Side-chain swaps in a minibinder for a Reichenbachiella receiver domain protein

The target is a response regulator receiver domain-containing protein from Reichenbachiella.

Target sequence: MLRKALIVDDEDDIGLMVSRILTKEGLQAEHVNRIAAAKDKVQDGEYQAYLLDLNLPDGTGFDLIPLIRAQSPNARVIVISAHDGVYEMERVAQEKVHTFIKKPFTKSQIIEAIQGLEVQ

Starting binder sequence: NPNEEKTKKELIKIAKKLYKKLVKHFEKKAGGGPVTQKLIMEALAFAMKESEKARREVRKKVKSPKLLYFLAELLAEVFLSFDDYLQKEQARRQ

Structure prediction before any mutation:
């Protein structure tokens, strides 16, 4: 069984970049570009990793984390964001985000964030 | 759809020109010196900025969601190819 990841980013080229990196590493990757679409995916599917942009056209990616935890308590949450201010980093710690990646990112940073990811 | 195929060919040319611009800009900045992590991150920041510019320019003439998504695919490939180039240059100059 393949490890599954959901990428939530409103910039389609970034979502595709991340998806292609993860697929080459052997994951099944899906990309959505709005919180509303991401909520549907969280309800309908199980992913081992969630890669979340914070600033989306319909809200903040942080709002997905309680829904993810309710569906998949052990899922890995990774944040990819242009912003690493005090508020963002405090929320990252509070929400037990596994890895925070500041944009721009390297391919290696994405690969490192999904190391040790297990199929449950 | 001949107009769609003509536009796809033009988008591919834009992506190829962008890649060449990214390599040229990096080589000018790095000179013959070592490829530091700082240079890599600056090069990738420039790549993201130039990709945003390319999207904006194309959106002035192209409204098709399908063609705009095709552009996003090309820009993702440019970025990943450029990151690979930077990694290879870093290893080569060590």
């Amino acid at each position: 069984m393949l490890r599954k990841a959901l990428i939530v980013d409103d910039e389609d080229d970034i979502g595709l970049m991340v998806s292609r990196i993860l697929t080459k590493e052997g994951l099944q990757a899906e990309h959505v570009n709005r919180i509303a679409a991401a909520k549907d995916k969280v309800q309908d599917g199980e992913y081992q990793a969630y890669l979340l942009d914070l600033n989306l056209p319909d809200g903040t990616g942080f709002d997905l984390i309680p829904l993810i935890r309710a569906q998949s308590p052990n899922a890995r949450v990774i944040v990819i964001s242009a912003h690493d201010g005090v508020y963002e980093m405090e929320r990252v710690a509070q929400e037990k985000v596994h890895t925070f990646i500041k944009k721009p990112f390297t391919k290696s940073q994405i690969i490192e964030a999904i190391q040790g990811l297990e199929v449950q | 759809n001949p107009n769609e195929e003509k536009t796809k060919k033009e988008l591919i040319k834009i992506a190829k020109k962008l890649y060449k611009k990214l390599v040229k800009h990096f080589e000018k900045k790095a000179g013959g010196g070592p490829v530091t992590q700082k240079l890599i991150m600056e090069a990738l920041a420039f790549a993201m900025k130039e990709s945003e510019k390319a999207r904006r320019e194309v959106r002035k003439k192209v409204k098709s969601p399908k063609l705009l998504y095709f552009l996003a695919e090309l820009l993702a490939e440019v970025f990943l190819s450029f990151d690979d180039y930077l990694q290879k240059e870093q290893a080569r100059r060590q």

None of these binders has been made or tested; structures and binding effects alike are predictions.

1. Q: With p.Arg55Tyr/p.Ala76Ile, is predicted binding tightened or loosened? A: Loosened, greatly. In the starting binder, Arg55 forms salt bridges with target Glu11 and Asp13, and Ala76 sits against target Leu16 and Met17. The variant cannot be placed reliably, so lost charge and crowding are only plausible causes.

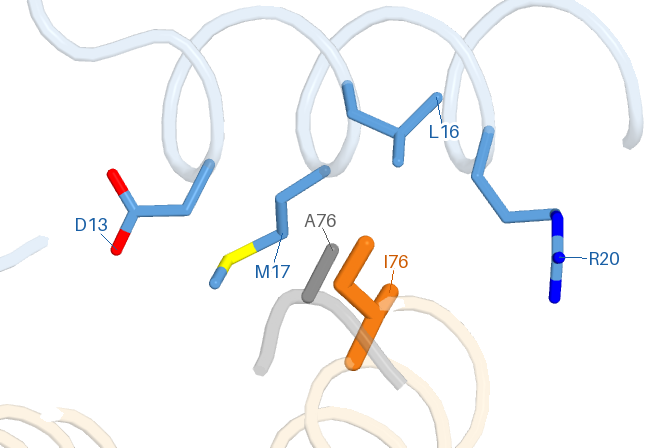
The p.Ala76Ile swap, old side chain gray and new orange, with target Leu16 and Met17 in blue. Only one of the repeated predictions is pictured each time, with dashes for its possible hydrogen bonds; the description keeps to bonds found in a majority of the models.

2. Q: Relative to the working design, is p.Leu44Trp/p.Ala76Ile a tighter or looser binder? A: Far looser, as modelled. Binder Leu44 originally rests on target Pro104 and Thr106. Both swaps add bulk at existing contacts and may not fit, but the new complex is too uncertain to tell.

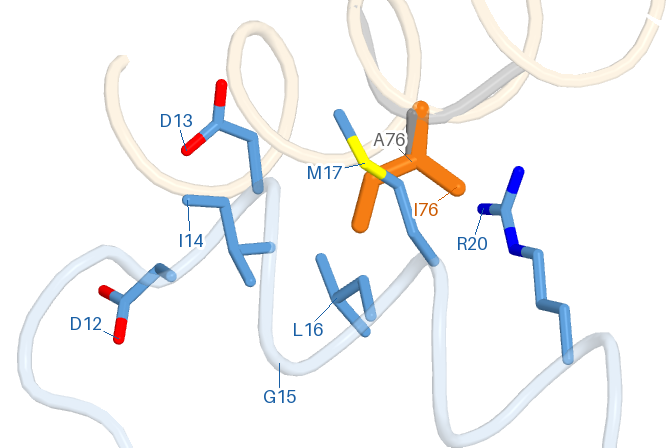
The p.Ala76Ile swap, overlaid on the earlier pose, near target Leu16 and Met17.

3. Q: Is p.Tyr69Trp/p.Ala72Tyr a better, worse or equivalent binder? A: About equivalent in prediction. Binder Trp69 keeps target Leu16 and adds Asp12, while binder Tyr72 meets target Asp12 and Asp13 as alanine does. There seems to be room for larger rings, but little reward.

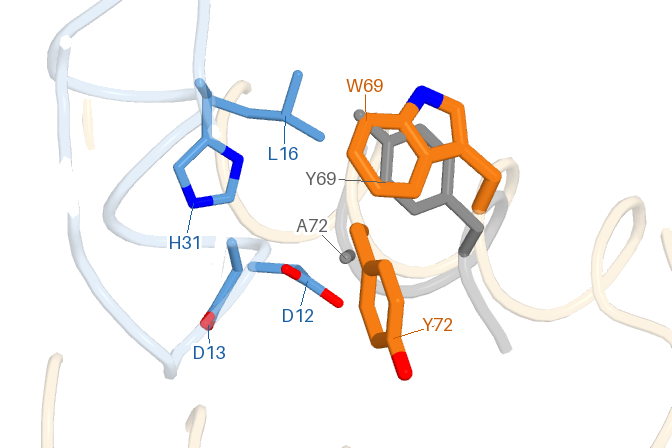
The p.Tyr69Trp/p.Ala72Tyr swaps with target Asp12, Asp13 and Leu16.

4. Q: Does p.Ala76Ile/p.Phe79Leu tighten or loosen binding? A: It loosens predicted binding. Both positions keep their partners, including target Met17, but binder Tyr69 loses target Leu16 and binder Ala72 loses target Asp12. Branched isoleucine may nudge the helix away, though its effect is not isolated.

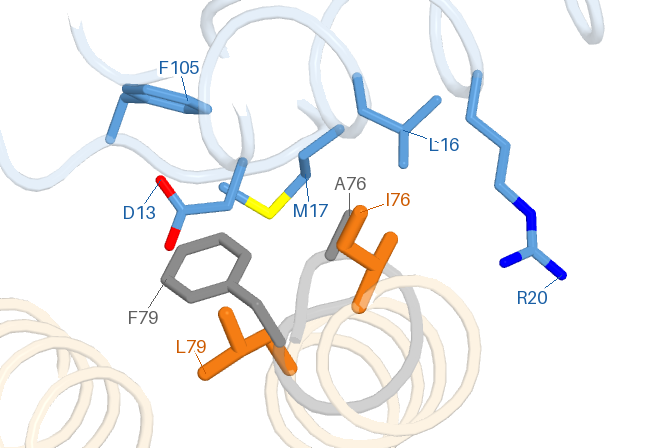
The p.Ala76Ile/p.Phe79Leu swaps with target Leu16, Met17 and Phe105.

5. Q: Is p.Met48Tyr/p.Ala76Trp tighter or looser than the working design? A: Much looser, by prediction, with no dependable bound arrangement. Large rings replace the binder's flexible Met48, against target Pro104 and Phe105, and its tiny Ala76. Either could obstruct a close approach.

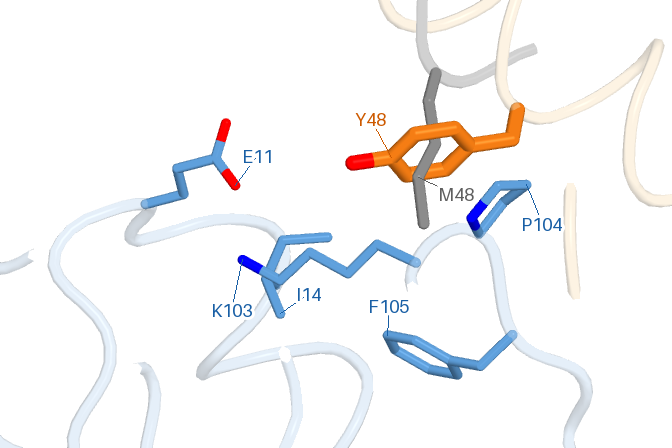
The p.Met48Tyr swap beside target Pro104 and Phe105.

6. Q: How does p.Leu44Ser/p.Glu73Ser rate: better, worse or equivalent? A: A better predicted binder, and the new working design. Binder Ser44 gives up most of leucine's packing. Binder Ser73 leaves target Leu16 but adds hydrogen bonding to Arg20, and binder Ser51 now hydrogen-bonds to target Asp13. These contacts do not settle which swap helps.

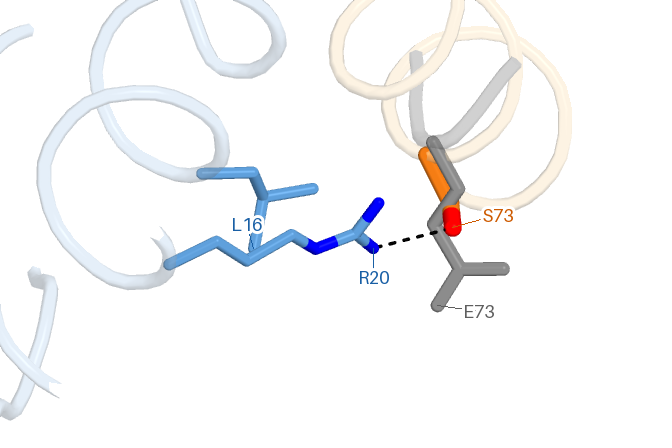
The p.Glu73Ser swap with target Leu16 and Arg20.

7. Q: With p.Met41Ser/p.Leu80Ala, is binding tightened or loosened? A: Sharply loosened in the model. Binder Met41 only grazes the target beforehand, whereas Leu80 lies against target Met17, Arg20 and Ile21, which alanine fails to reach. That lost hydrophobic cover is the likelier cause. Binder Asp84 also loses its salt bridge to target Lys107.

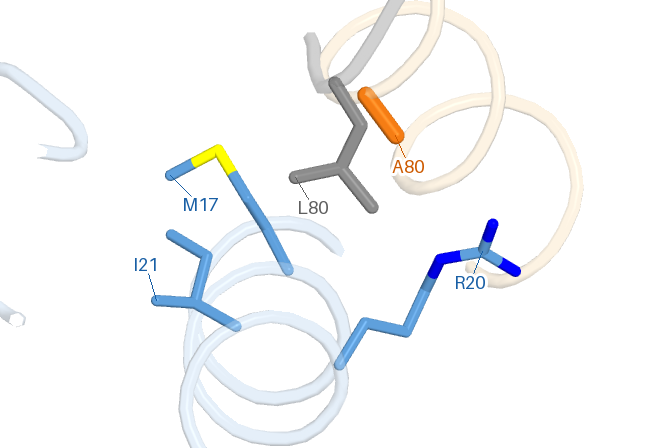
The p.Leu80Ala swap with target Met17, Arg20 and Ile21.

8. Q: Against the working design, is p.Ser44Arg/p.Glu77Gln tighter or looser? A: Far looser, as computed. Binder Arg44 reaches target Thr106, but neutral Gln77 on the binder forfeits the salt bridge to target Arg20. The missing charge pair probably contributes.

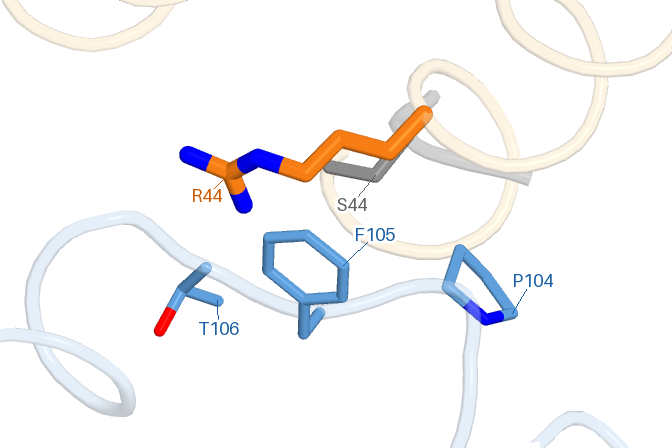
The p.Ser44Arg swap near target Pro104 and Thr106.

9. Q: Is p.Ser44Leu/p.Arg55Lys better, worse or equivalent? A: Better in predicted binding, so both swaps carry forward. Restored binder Leu44 covers target Pro104 and Thr106, and binder Met41 regains that proline. Binder Lys55 keeps the salt bridge to target Asp13, though not to Glu11. Renewed nonpolar packing may explain the gain, but neither swap is tried alone.

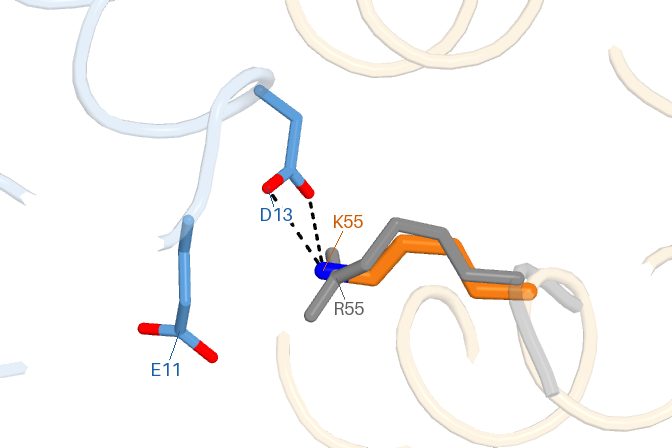
The p.Arg55Lys swap with target Glu11 and Asp13.

10. Q: Does p.Met48Trp/p.Tyr69Ile tighten or loosen predicted binding? A: Seemingly neither. Binder Trp48 keeps target Pro104 and trades Phe105 for Lys103. Binder Ile69 only brushes target Asp12 and Leu16, suggesting that tyrosine's closer contact is dispensable.

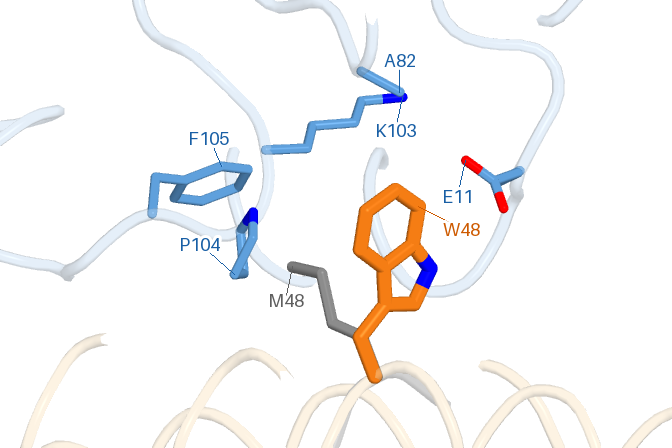
The p.Met48Trp swap with target Lys103, Pro104 and Phe105.

11. Q: Is p.Met48Trp/p.Glu57Lys tighter or looser than the working design? A: Neither; expected affinity is about the same. Binder Trp48 lies on target Ile14 and Pro104 while binder Met41 and Ala45 leave that proline, perhaps an even exchange. Binder position 57 makes no lasting contact with either charge.

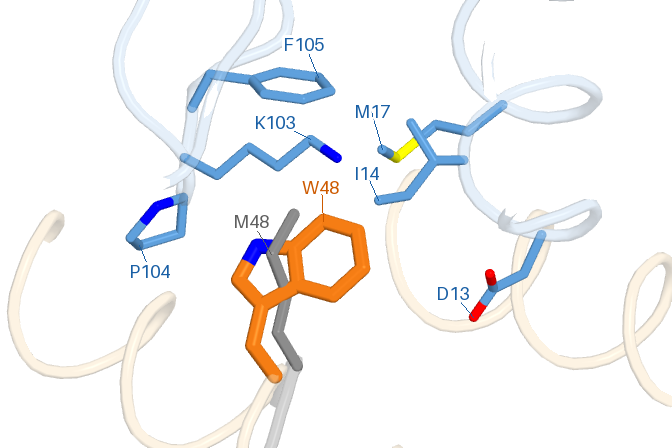
The p.Met48Trp swap with target Ile14 and Pro104.

12. Q: Does p.Ile40Gln/p.Glu77Tyr make a better, worse or equivalent binder? A: Worse, by prediction. Binder position 40 skims target Thr106 either way, while binder Tyr77 cannot keep glutamate's salt bridge to target Arg20. This again suggests that the negative charge matters.

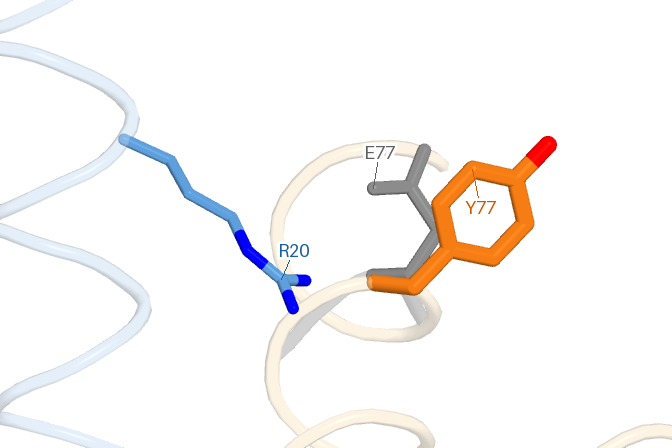
The p.Glu77Tyr swap beside target Arg20.

13. Q: With p.Ala72Leu/p.Leu80Glu, is binding tightened or loosened? A: Greatly loosened, as modelled. Binder Leu72 keeps alanine's partners. Binder Glu80 forms salt bridges with target Arg20 and Lys24 but abandons leucine's packing against target Arg20, Ile21 and Lys107. Charge pairs appear a poor substitute on this partly greasy patch.

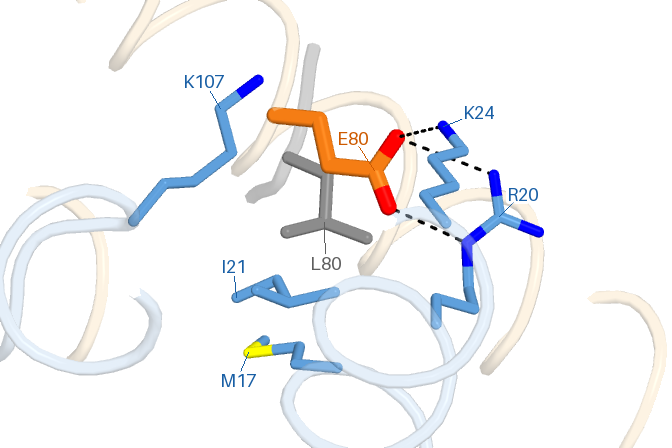
The p.Leu80Glu swap with target Arg20, Ile21 and Lys24.

14. Q: Relative to the working design, is p.Leu80Val/p.Asp84Phe tighter or looser? A: Looser in prediction. The binder's shorter Val80 hardly reaches target Met17 and Ile21, and its Phe84 offers no stable contact in place of the salt bridge to target Lys107. Either loss could be responsible.

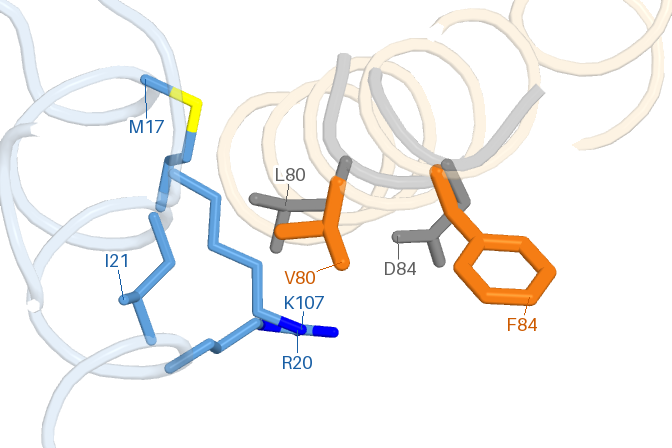
The p.Leu80Val/p.Asp84Phe swaps with target Met17, Ile21 and Lys107.

15. Q: How does p.Glu52Arg/p.Phe79Gly rate: better, worse or equivalent? A: A better predicted binder, which becomes the working design. Binder Arg52 turns a like-charge encounter with target Glu11 into a salt bridge, and binder Lys55 joins in. This plausibly outweighs arginine's nearness to positive target Lys103, and the loss of binder Phe79's packing on target Met17 and Phe105. Glycine's own effect is unknown.

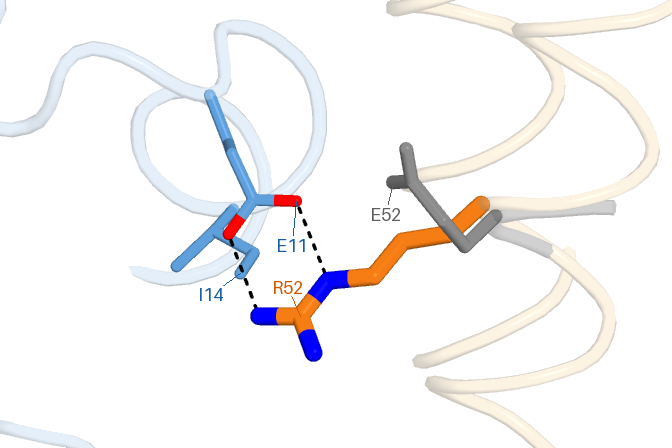
The p.Glu52Arg swap with target Glu11 and Ile14.

16. Q: Does p.Tyr69Arg/p.Ser73Glu tighten or loosen computed binding? A: Apparently neither. Binder Arg69 keeps target Leu16 but drops Asp12. Binder Glu73 retains the backbone hydrogen bond to target Arg20 and exchanges serine's additional bond for contact with target Leu16, perhaps a balanced trade.

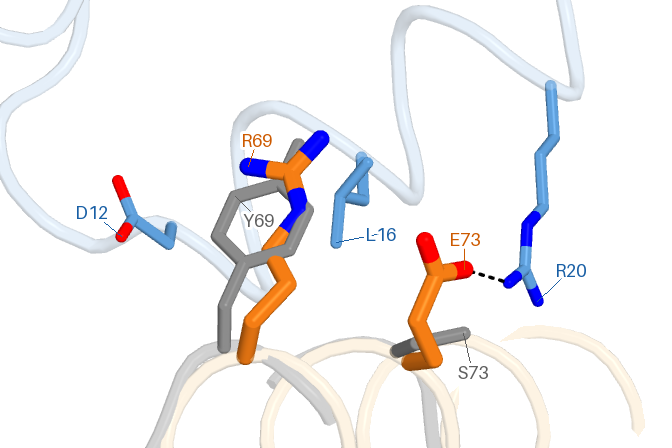
The p.Tyr69Arg/p.Ser73Glu swaps with target Asp12, Leu16 and Arg20.

17. Q: Is p.Ala45Lys/p.Ser73Met tighter or looser than the working design? A: Neither; predicted affinity roughly matches. Binder Lys45 leans on target Pro104 as alanine does. Binder Met73 loses the hydrogen bonding to target Arg20, which therefore seems inessential.

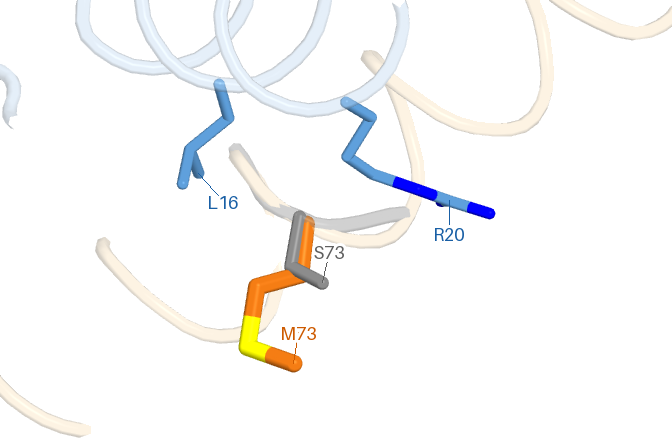
The p.Ser73Met swap with target Leu16 and Arg20.

Design 15 is the best overall, with a confidently modelled interface and far better predicted binding than the start. Its net changes are p.Glu52Arg/p.Arg55Lys/p.Glu73Ser/p.Phe79Gly.

Final binder sequence: NPNEEKTKKELIKIAKKLYKKLVKHFEKKAGGGPVTQKLIMEALAFAMKESRKAKREVRKKVKSPKLLYFLASLLAEVGLSFDDYLQKEQARRQ

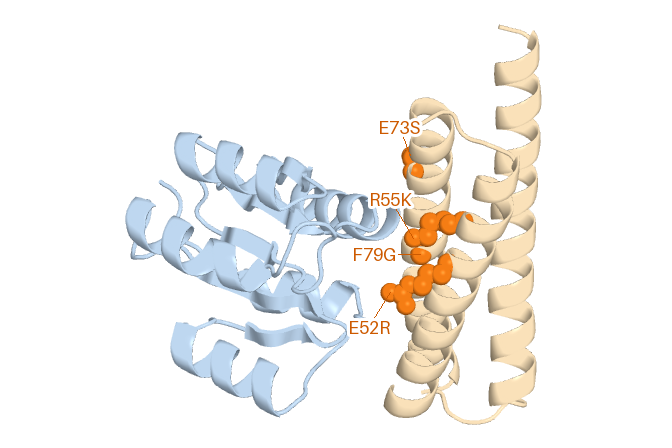
The final complex, target pale blue and binder pale orange, with side chains that differ from the start as orange spheres.

What does this target want from a binder? On the binder's second helix, the predictions favor positive side chains at 52 and 55, facing target Glu11 and Asp13. Nonpolar binder residues 41, 44, 45 and 48 surround target Pro104, with some freedom to vary.

On the third helix, they favor a small residue at 76 against target Leu16 and Met17, leucine at 80 over target Met17, Arg20 and Ile21, and acids at 77 and 84 for target Arg20 and Lys107, respectively. Binder positions 69 and 73 appear tolerant, and 79 needs no ring.

The predictions disfavor enlarging binder position 76, shortening or charging 80, and removing the acid at 77 or, less certainly, 84. Because every swap comes paired with another, these preferences remain inferences.